# Designing a minibinder against UPF0235 protein XU13_C0005G0058

The target was UPF0235 protein XU13_C0005G0058, from unclassified Candidatus Rokubacteria.

Target sequence: MRGASRADSALLRVRVQPRAGSDEVVGWDGATLRVRVHAAPVDGEANQALLALLARAFRVPRSAVTLVRGSHARHKLVRVEGCSLQTLEARIKAGLL

Starting binder: SVLARLARILARDPELRREFAEDVEDMKAYRRKQGKEGSSPEEVRAEFEELARDFMVYFFGEQ

Here is the predicted structure of the unmutated complex.
Amino acid sequence: MRGASRADSALLRVRVQPRAGSDEVVGWDGATLRVRVHAAPVDGEANQALLALLARAFRVPRSAVTLVRGSHARHKLVRVEGCSLQTLEARIKAGLL
Amino acid sequence: SVLARLARILARDPELRREFAEDVEDMKAYRRKQGKEGSSPEEVRAEFEELARDFMVYFFGEQ
């Protein structure tokens, strides 16, 4: 079915800081979103937890957030459907206030 | 190979070299915790080639 903007998707560079005390979105460092996670960013369960965190932070459905690359790395490419990168940047900044 | 291409890039870019070194250290630590010391050389090479390929796409959008 249709979403708000089917042509829009965003490809995010996410940099993960592992072994943190909690899972949280830190903020934007240039075009890269910095995220802290408790788990090591190298296995499937940790990756799914990361994607769920991002969906909540961006206020998009979990199904709109997929890992494109970086299954075993702290440098991850994540796709978010139905939102432009500008919209995602604004949502994170608003949440941090 | 993708590792050879990355090595040439990293020789000229200390900041990217530091970034890749972090990914390599995390992969090594992960492999130790998972007990993968018995992996074949082919499996090890494939894992680090995937890591290098993902790194290249993240920073340059290349394959």

All structures and binding changes described here were predicted computationally, not measured.

## Binder helices 2 and 3

The first mutant, D23Y/E50Y/Y58M, was expected to reduce affinity greatly. In the starting binder, Asp23 on helix 2 lay against target Ala73 and hydrogen-bonded to His75 and the Arg74 backbone. On helix 3, Tyr58 made a backbone hydrogen bond to target Arg13 and nestled among Arg13, His75, Lys76 and Leu77, while Glu50 only grazed target His72. The mutant could not be placed reliably on the target. Disturbing the well-connected positions 23 and 58 was the likely cause, though their effects could not be separated. The starting design remained the incumbent, the best so far and the parent of the next mutant.

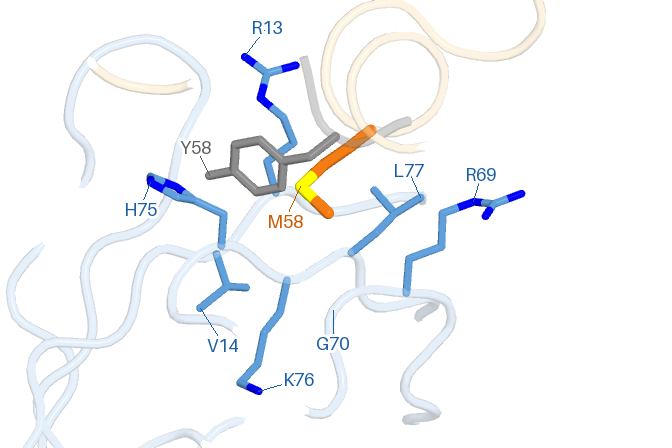
Y58M, with the old side chain in gray, the new one in orange and target residues, including Arg13, His75, Lys76 and Leu77, in blue. Throughout, dashed lines are the polar contacts of just the one model drawn; the text counts only contacts that most of the models share.

With E19D, predicted binding was essentially unchanged, and the incumbent stayed. Glu19 on helix 2 formed a salt bridge with target Arg15, and both touched and hydrogen-bonded to target His75. Aspartate, a methylene shorter, kept the salt bridge and the packing but gave up the hydrogen bond, which apparently mattered little here.

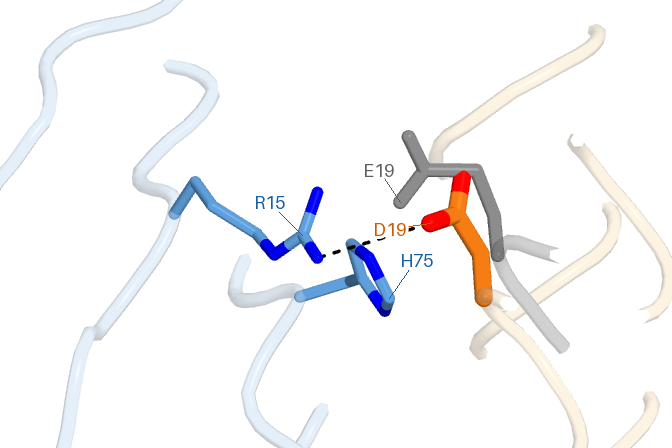
E19D beside target Arg15 and His75.

D23E had a neutral predicted effect and was not adopted. The longer Glu23 preserved the aspartate's interactions, added packing against target Arg74 and His75, and reached the His75 backbone with a hydrogen bond. Elsewhere, binder Tyr58 gained contact with target Val14, while binder Leu51 lost touch with target Ala73. Either acid seemed to suit this site, and extra contacts did not automatically make a better design.

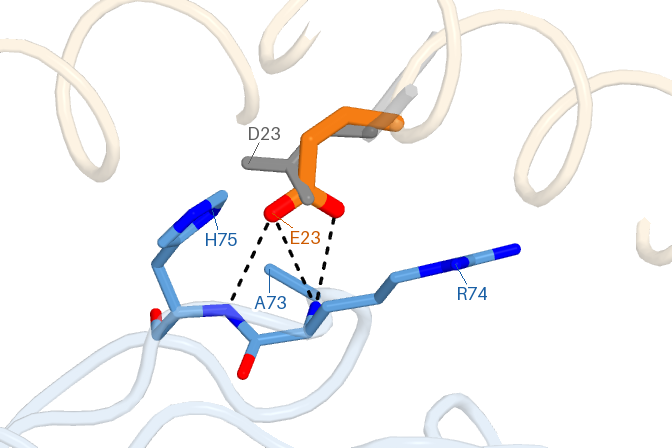
D23E alongside target Ala73, Arg74 and His75.

M27W/Y30W/Y58F was expected to enhance affinity and became the incumbent. Met27 had rested against target His72, whereas Trp27 formed a backbone-to-backbone hydrogen bond with it. Tyr30 had covered the target loop residues Val42 and Asp43; Trp30 lay against Val42 and His72 and hydrogen-bonded to the latter. Phe58 retained the tyrosine's contacts and added target Val14, suggesting that the hydroxyl was dispensable.

The surroundings adjusted too. Binder Asp26 met target Val42, and salt bridges appeared from binder Lys33 to target Asp43 and from binder Glu62 to target Arg69. Binder Leu51 and Asp54 lost their packing against target Ala73 and Gly70, respectively. The large indoles may have seated helix 2 better against the target loops, but no single mutation could be credited.

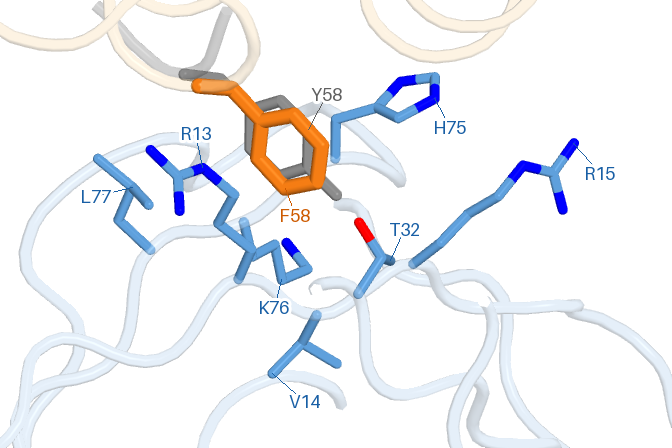
Y58F among target Arg13, Val14, His75, Lys76 and Leu77.

## The ends of helix 2 and the target strands

The predicted effect of E19D/K33R/F59L was negative, so it was set aside. Asp19 still touched target His75, but this time lost the Arg15 salt bridge along with the His75 hydrogen bond. Arg33 maintained the lysine's pairing with target Asp43. On helix 3, Phe59 had leaned on target His75, while Leu59 merely brushed Arg13, and neighboring Phe58 lost contact with target Leu77. Weaker support around His75 and Arg15 was a plausible explanation. E19D had been neutral alone, but its contacts evidently depended on context.

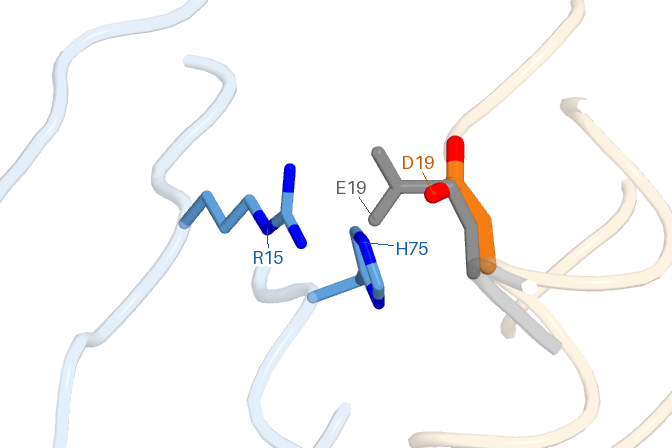
E19D with target Arg15 and His75.

Q34A improved predicted binding and was carried forward. Neither glutamine nor alanine at this helix 2 position made a lasting contact with the target, but nearby binder residues Trp30 and Lys33 both gained packing against target Asp43. The benefit therefore seemed indirect. Alanine favors helices and may have steadied this stretch, although the contacts alone could not establish that.

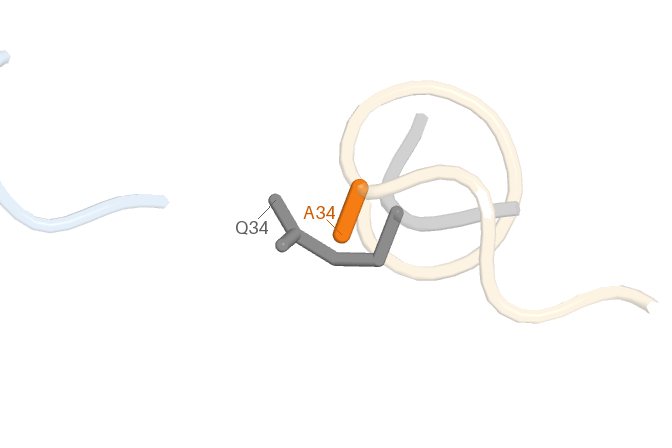
Q34A, with no target residue near enough to be drawn.

For F58R, the predicted effect was strongly negative, and the incumbent kept Phe58. Its ring had sat among the target strand residues Arg13, Val14, His75 and Lys76, with a backbone hydrogen bond to Arg13. With arginine there, no dependable binding geometry emerged. The hydrocarbon portions of arginine and lysine can cradle an aromatic ring, so the mutation probably removed good packing while bringing a positive charge close to others.

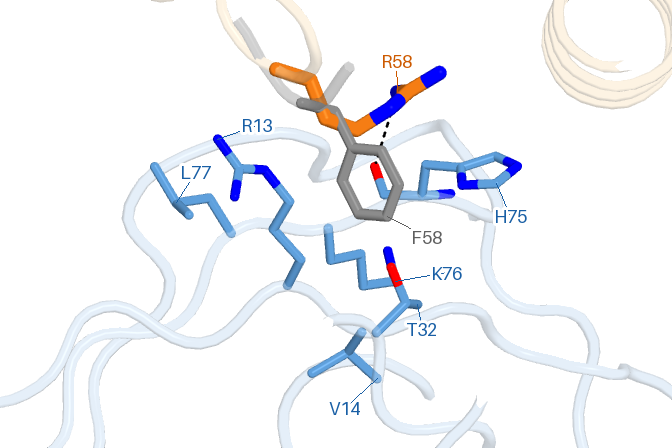
F58R near target Arg13, Val14, His75 and Lys76.

Predicted binding was sharply reduced by E19D/E22I/K33R, which was dropped. Asp19 held on to target Arg15 and still touched His75, without the hydrogen bond. Ile22 lay against target Arg74 as Glu22 had, but could not replace its salbridge to Arg15. Arg33 only skimmed target Val42 and Asp43, losing the lysine's ion pair. Also gone were the hydrogen bonds from binder Asp26 and Trp27 to the target backbone at Arg74 and His72, and the bridge from binder Glu62 to target Arg69. This suggested a general loosening that could not be pinned on one mutation.

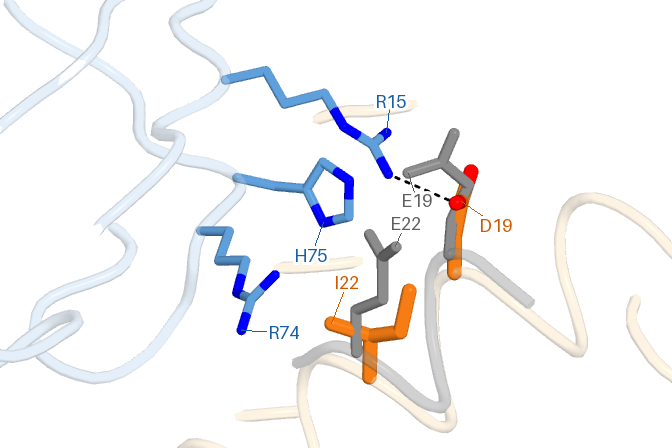
E19D and E22I beside target Arg15, Arg74 and His75.

## Around target His75

F55Q was expected to reduce affinity and was not kept. Phe55 on helix 3 hardly reached target His75, whereas Gln55 hydrogen-bonded to it. However, binder Glu19 lost its hold on His75, and binder Glu22 switched its salt bridge from target Arg15 to Arg74, which binder Glu19 and Asp23 now also touched. The new bond apparently did not pay for this rearrangement. Phenylalanine may have mattered mainly by supporting the binder's own helices.

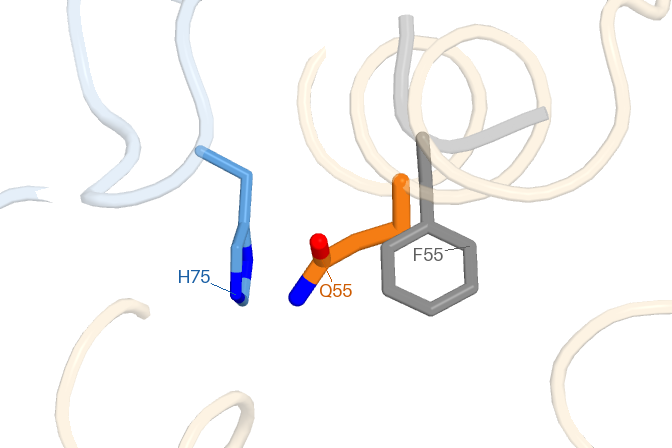
F55Q next to target His75.

D23V/K33R/V57Y had a large negative predicted effect, leaving the incumbent in place. Before the change, Asp23 hydrogen-bonded to target His75 and the Arg74 backbone, Lys33 paired with target Asp43, and Val57 rested against target Arg69. The mutant's placement was too uncertain to assign new contacts. Valine's side chain cannot accept hydrogen bonds, making position 23 a reasonable suspect, but Arg33 or the bulky Tyr57 could also have contributed.

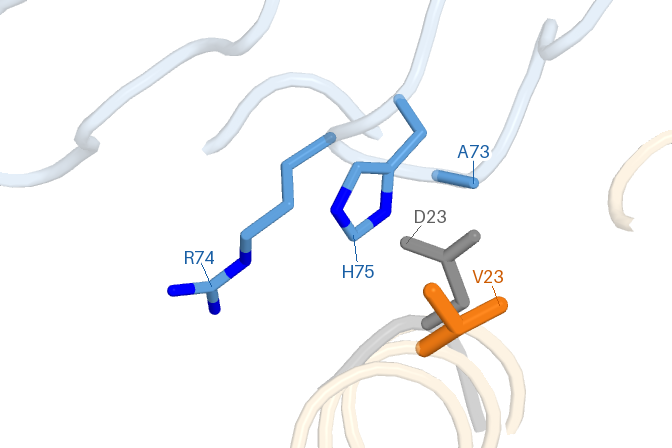
D23V, with the mutant laid onto the earlier design's pose, near target Ala73, Arg74 and His75.

With D26I/K33A/F59Y, predicted binding was again much reduced, and the mutant was discarded. Asp26 had touched target Val42 and engaged Arg74 through a salt bridge and a hydrogen bond to its backbone; Ile26 simply lay against Arg74. Ala33 lost the link to target Asp43, while Tyr59 stayed against target His75 and added a hydrogen bond. Binder Glu19, Glu22 and Asp23 all formed new salt bridges to target Arg74. Meanwhile, binder Glu22, Asp23 and Trp27 lost their respective links to target Arg15, Ala73 and His72. Gathering acids around one arginine seemed a poor exchange for contacts spread along the helix.

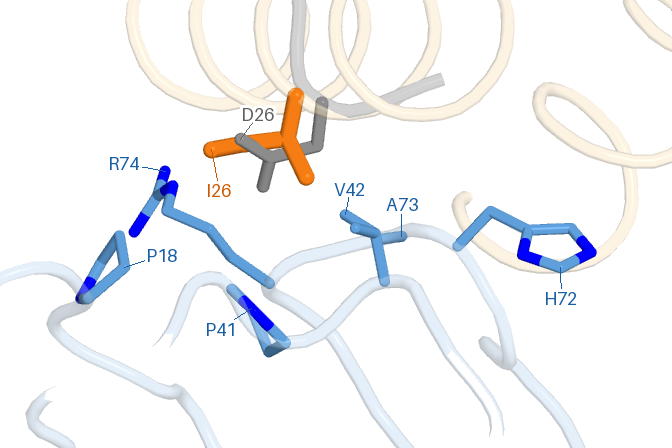
D26I among target residues including Val42, His72, Ala73 and Arg74.

## Helix 3 and the target strands

K33E/D54E/F58L was expected to reduce affinity severely and did not displace the incumbent. No trustworthy complex was obtained, so only the old contacts offered clues. Glu33 put a negative charge where lysine had paired with target Asp43. Glu54 lengthened an aspartate that had bridged to target Arg69 and hydrogen-bonded to the Gly70 backbone. Leu58 removed the flat ring from the target strands. Any of these could have hurt.

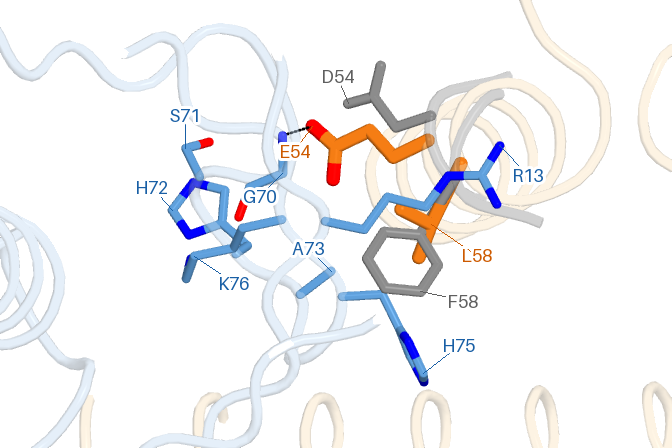
F58L and D54E with target residues including Arg13, Gly70, His75 and Lys76.

F58H alone greatly reduced predicted binding and was rejected. His58 kept the backbone hydrogen bond to target Arg13 and the packing against Arg13, His75 and Lys76, and even added a hydrogen bond to the Lys76 backbone. It no longer reached target Val14, however. Binder Asp23 also lost its bond to the target Arg74 backbone, while binder Asp26 gained contact with target Ala73. Aromaticity was apparently not enough: the site seemed to prefer a larger, less polar ring.

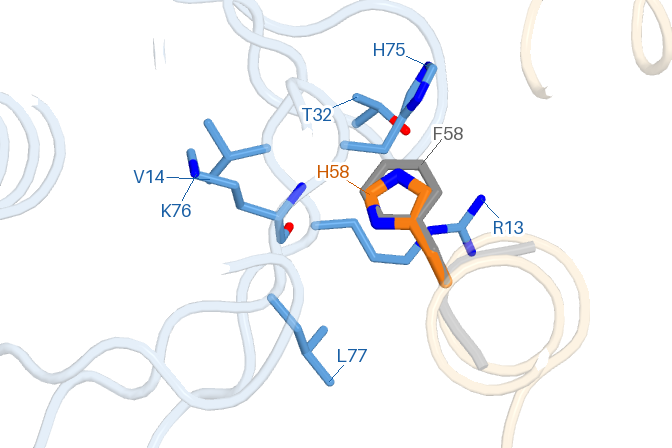
F58H facing target Arg13, Val14, His75 and Lys76.

## The target segment from Ala73 to His75

The predicted effect of D23L/R53A/F59Q was strongly negative, and the incumbent stood. Leu23 resembled aspartate in shape but lacked the carboxylate that had bonded to target Arg74 and His75. Gln59 removed a ring that had flanked target His75, whereas Ala53 replaced an arginine with only a glancing contact to target Arg69. The mutant had no reliable bound arrangement. The same was true of every mutant lacking an acid at position 23, although each carried other mutations as well.

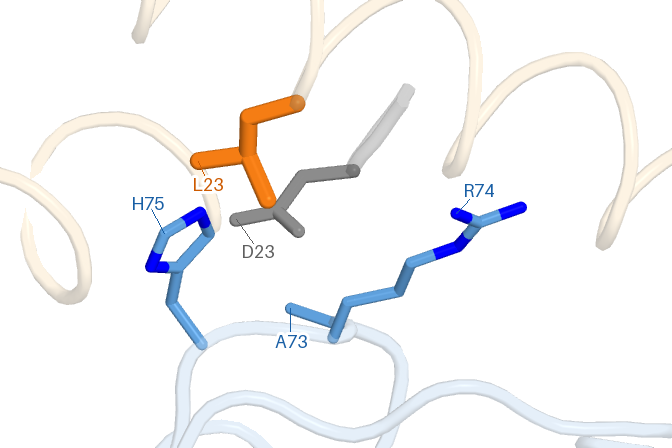
D23L beside target Ala73, Arg74 and His75.

F55W was expected to reduce affinity by a wide margin, so Phe55 stayed. Tryptophan pressed against target His75, which phenylalanine had scarcely met, and binder Trp27 and Asp54 gained packing with target His72 and Gly70, respectively. Binder Glu22 traded packing against target Arg74 for a salt bridge, while binder Asp23 and Asp26 lost packing with target His75 and Val42. These mixed changes did not explain so large a penalty. Since glutamine also engaged His75 and fared worse, phenylalanine may simply have fitted best between the helices.

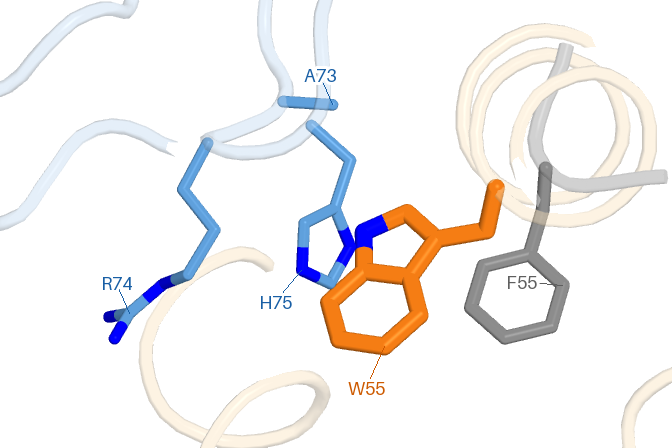
F55W near target Ala73, Arg74 and His75.

With D26S, predicted binding was improved, and the mutant became the incumbent. Ser26 gave up the aspartate's contact with target Val42, its salt bridge to Arg74 and its hydrogen bond to the Arg74 backbone, and tucked against Ala73 instead. Binder Asp23 gained a hydrogen bond to the target His75 backbone. A small, uncharged side chain may have let helix 2 settle more comfortably against this loop. Salt bridges carry a cost in stripping water from their charges, and this one was evidently dispensable.

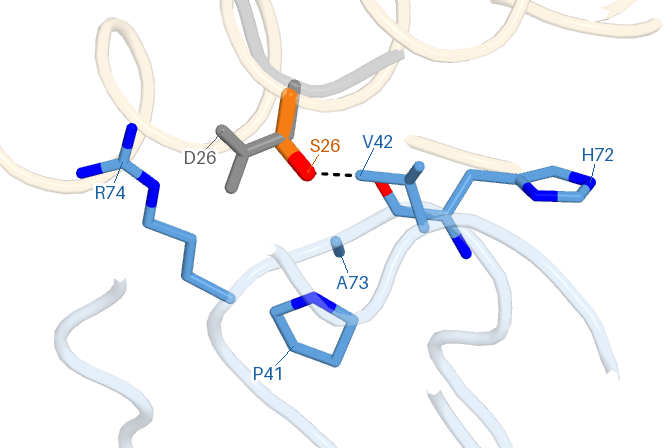
D26S with target Val42, His72, Ala73 and Arg74.

## The whole interface

The best design combined D26S/M27W/Y30W/Q34A/Y58F. Its predicted binding was greatly improved over the start, and its interface was modelled with confidence.

Final binder: SVLARLARILARDPELRREFAEDVESWKAWRRKAGKEGSSPEEVRAEFEELARDFMVFFFGEQ

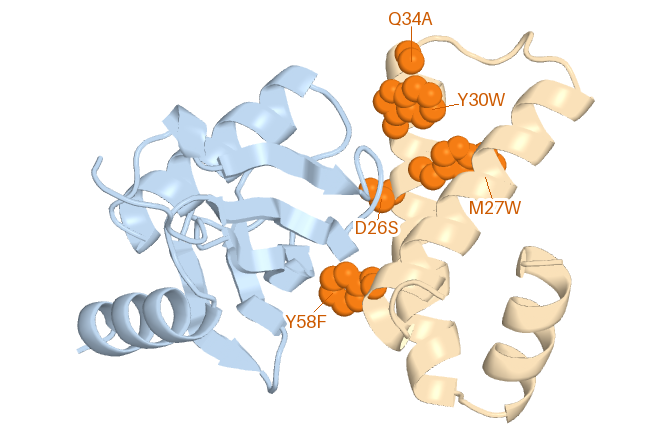
The final complex, with the target in pale blue, the binder in pale orange and side chains that differ from the start as orange spheres.

The predictions favored a binder built around an acid at position 23 and a phenyl ring at position 58. Aspartate or glutamate at 23 hydrogen-bonded to target His75 and the adjoining backbone, while Phe58 filled the site formed by target Arg13, Val14, His75, Lys76 and Leu77. Around these, the favored design paired binder Glu19 and Glu22 with target Arg15, binder Asp54 and Glu62 with target Arg69, and binder Lys33 with target Asp43. Nonpolar Val57 and Phe59 supplied packing from helix 3, with phenylalanine preferred at 55. On helix 2, the predictions favored small residues at 26 and 34, plus tryptophans at 27 and 30, which were tested only as part of a group.

The clearest things to avoid were arginine or histidine at 58 and glutamine or tryptophan at 55, each predicted to be harmful alone. Removing the acids at 22 or 23, or replacing Lys33 or Phe59, also looked unfavorable, though that evidence came only from combined mutations.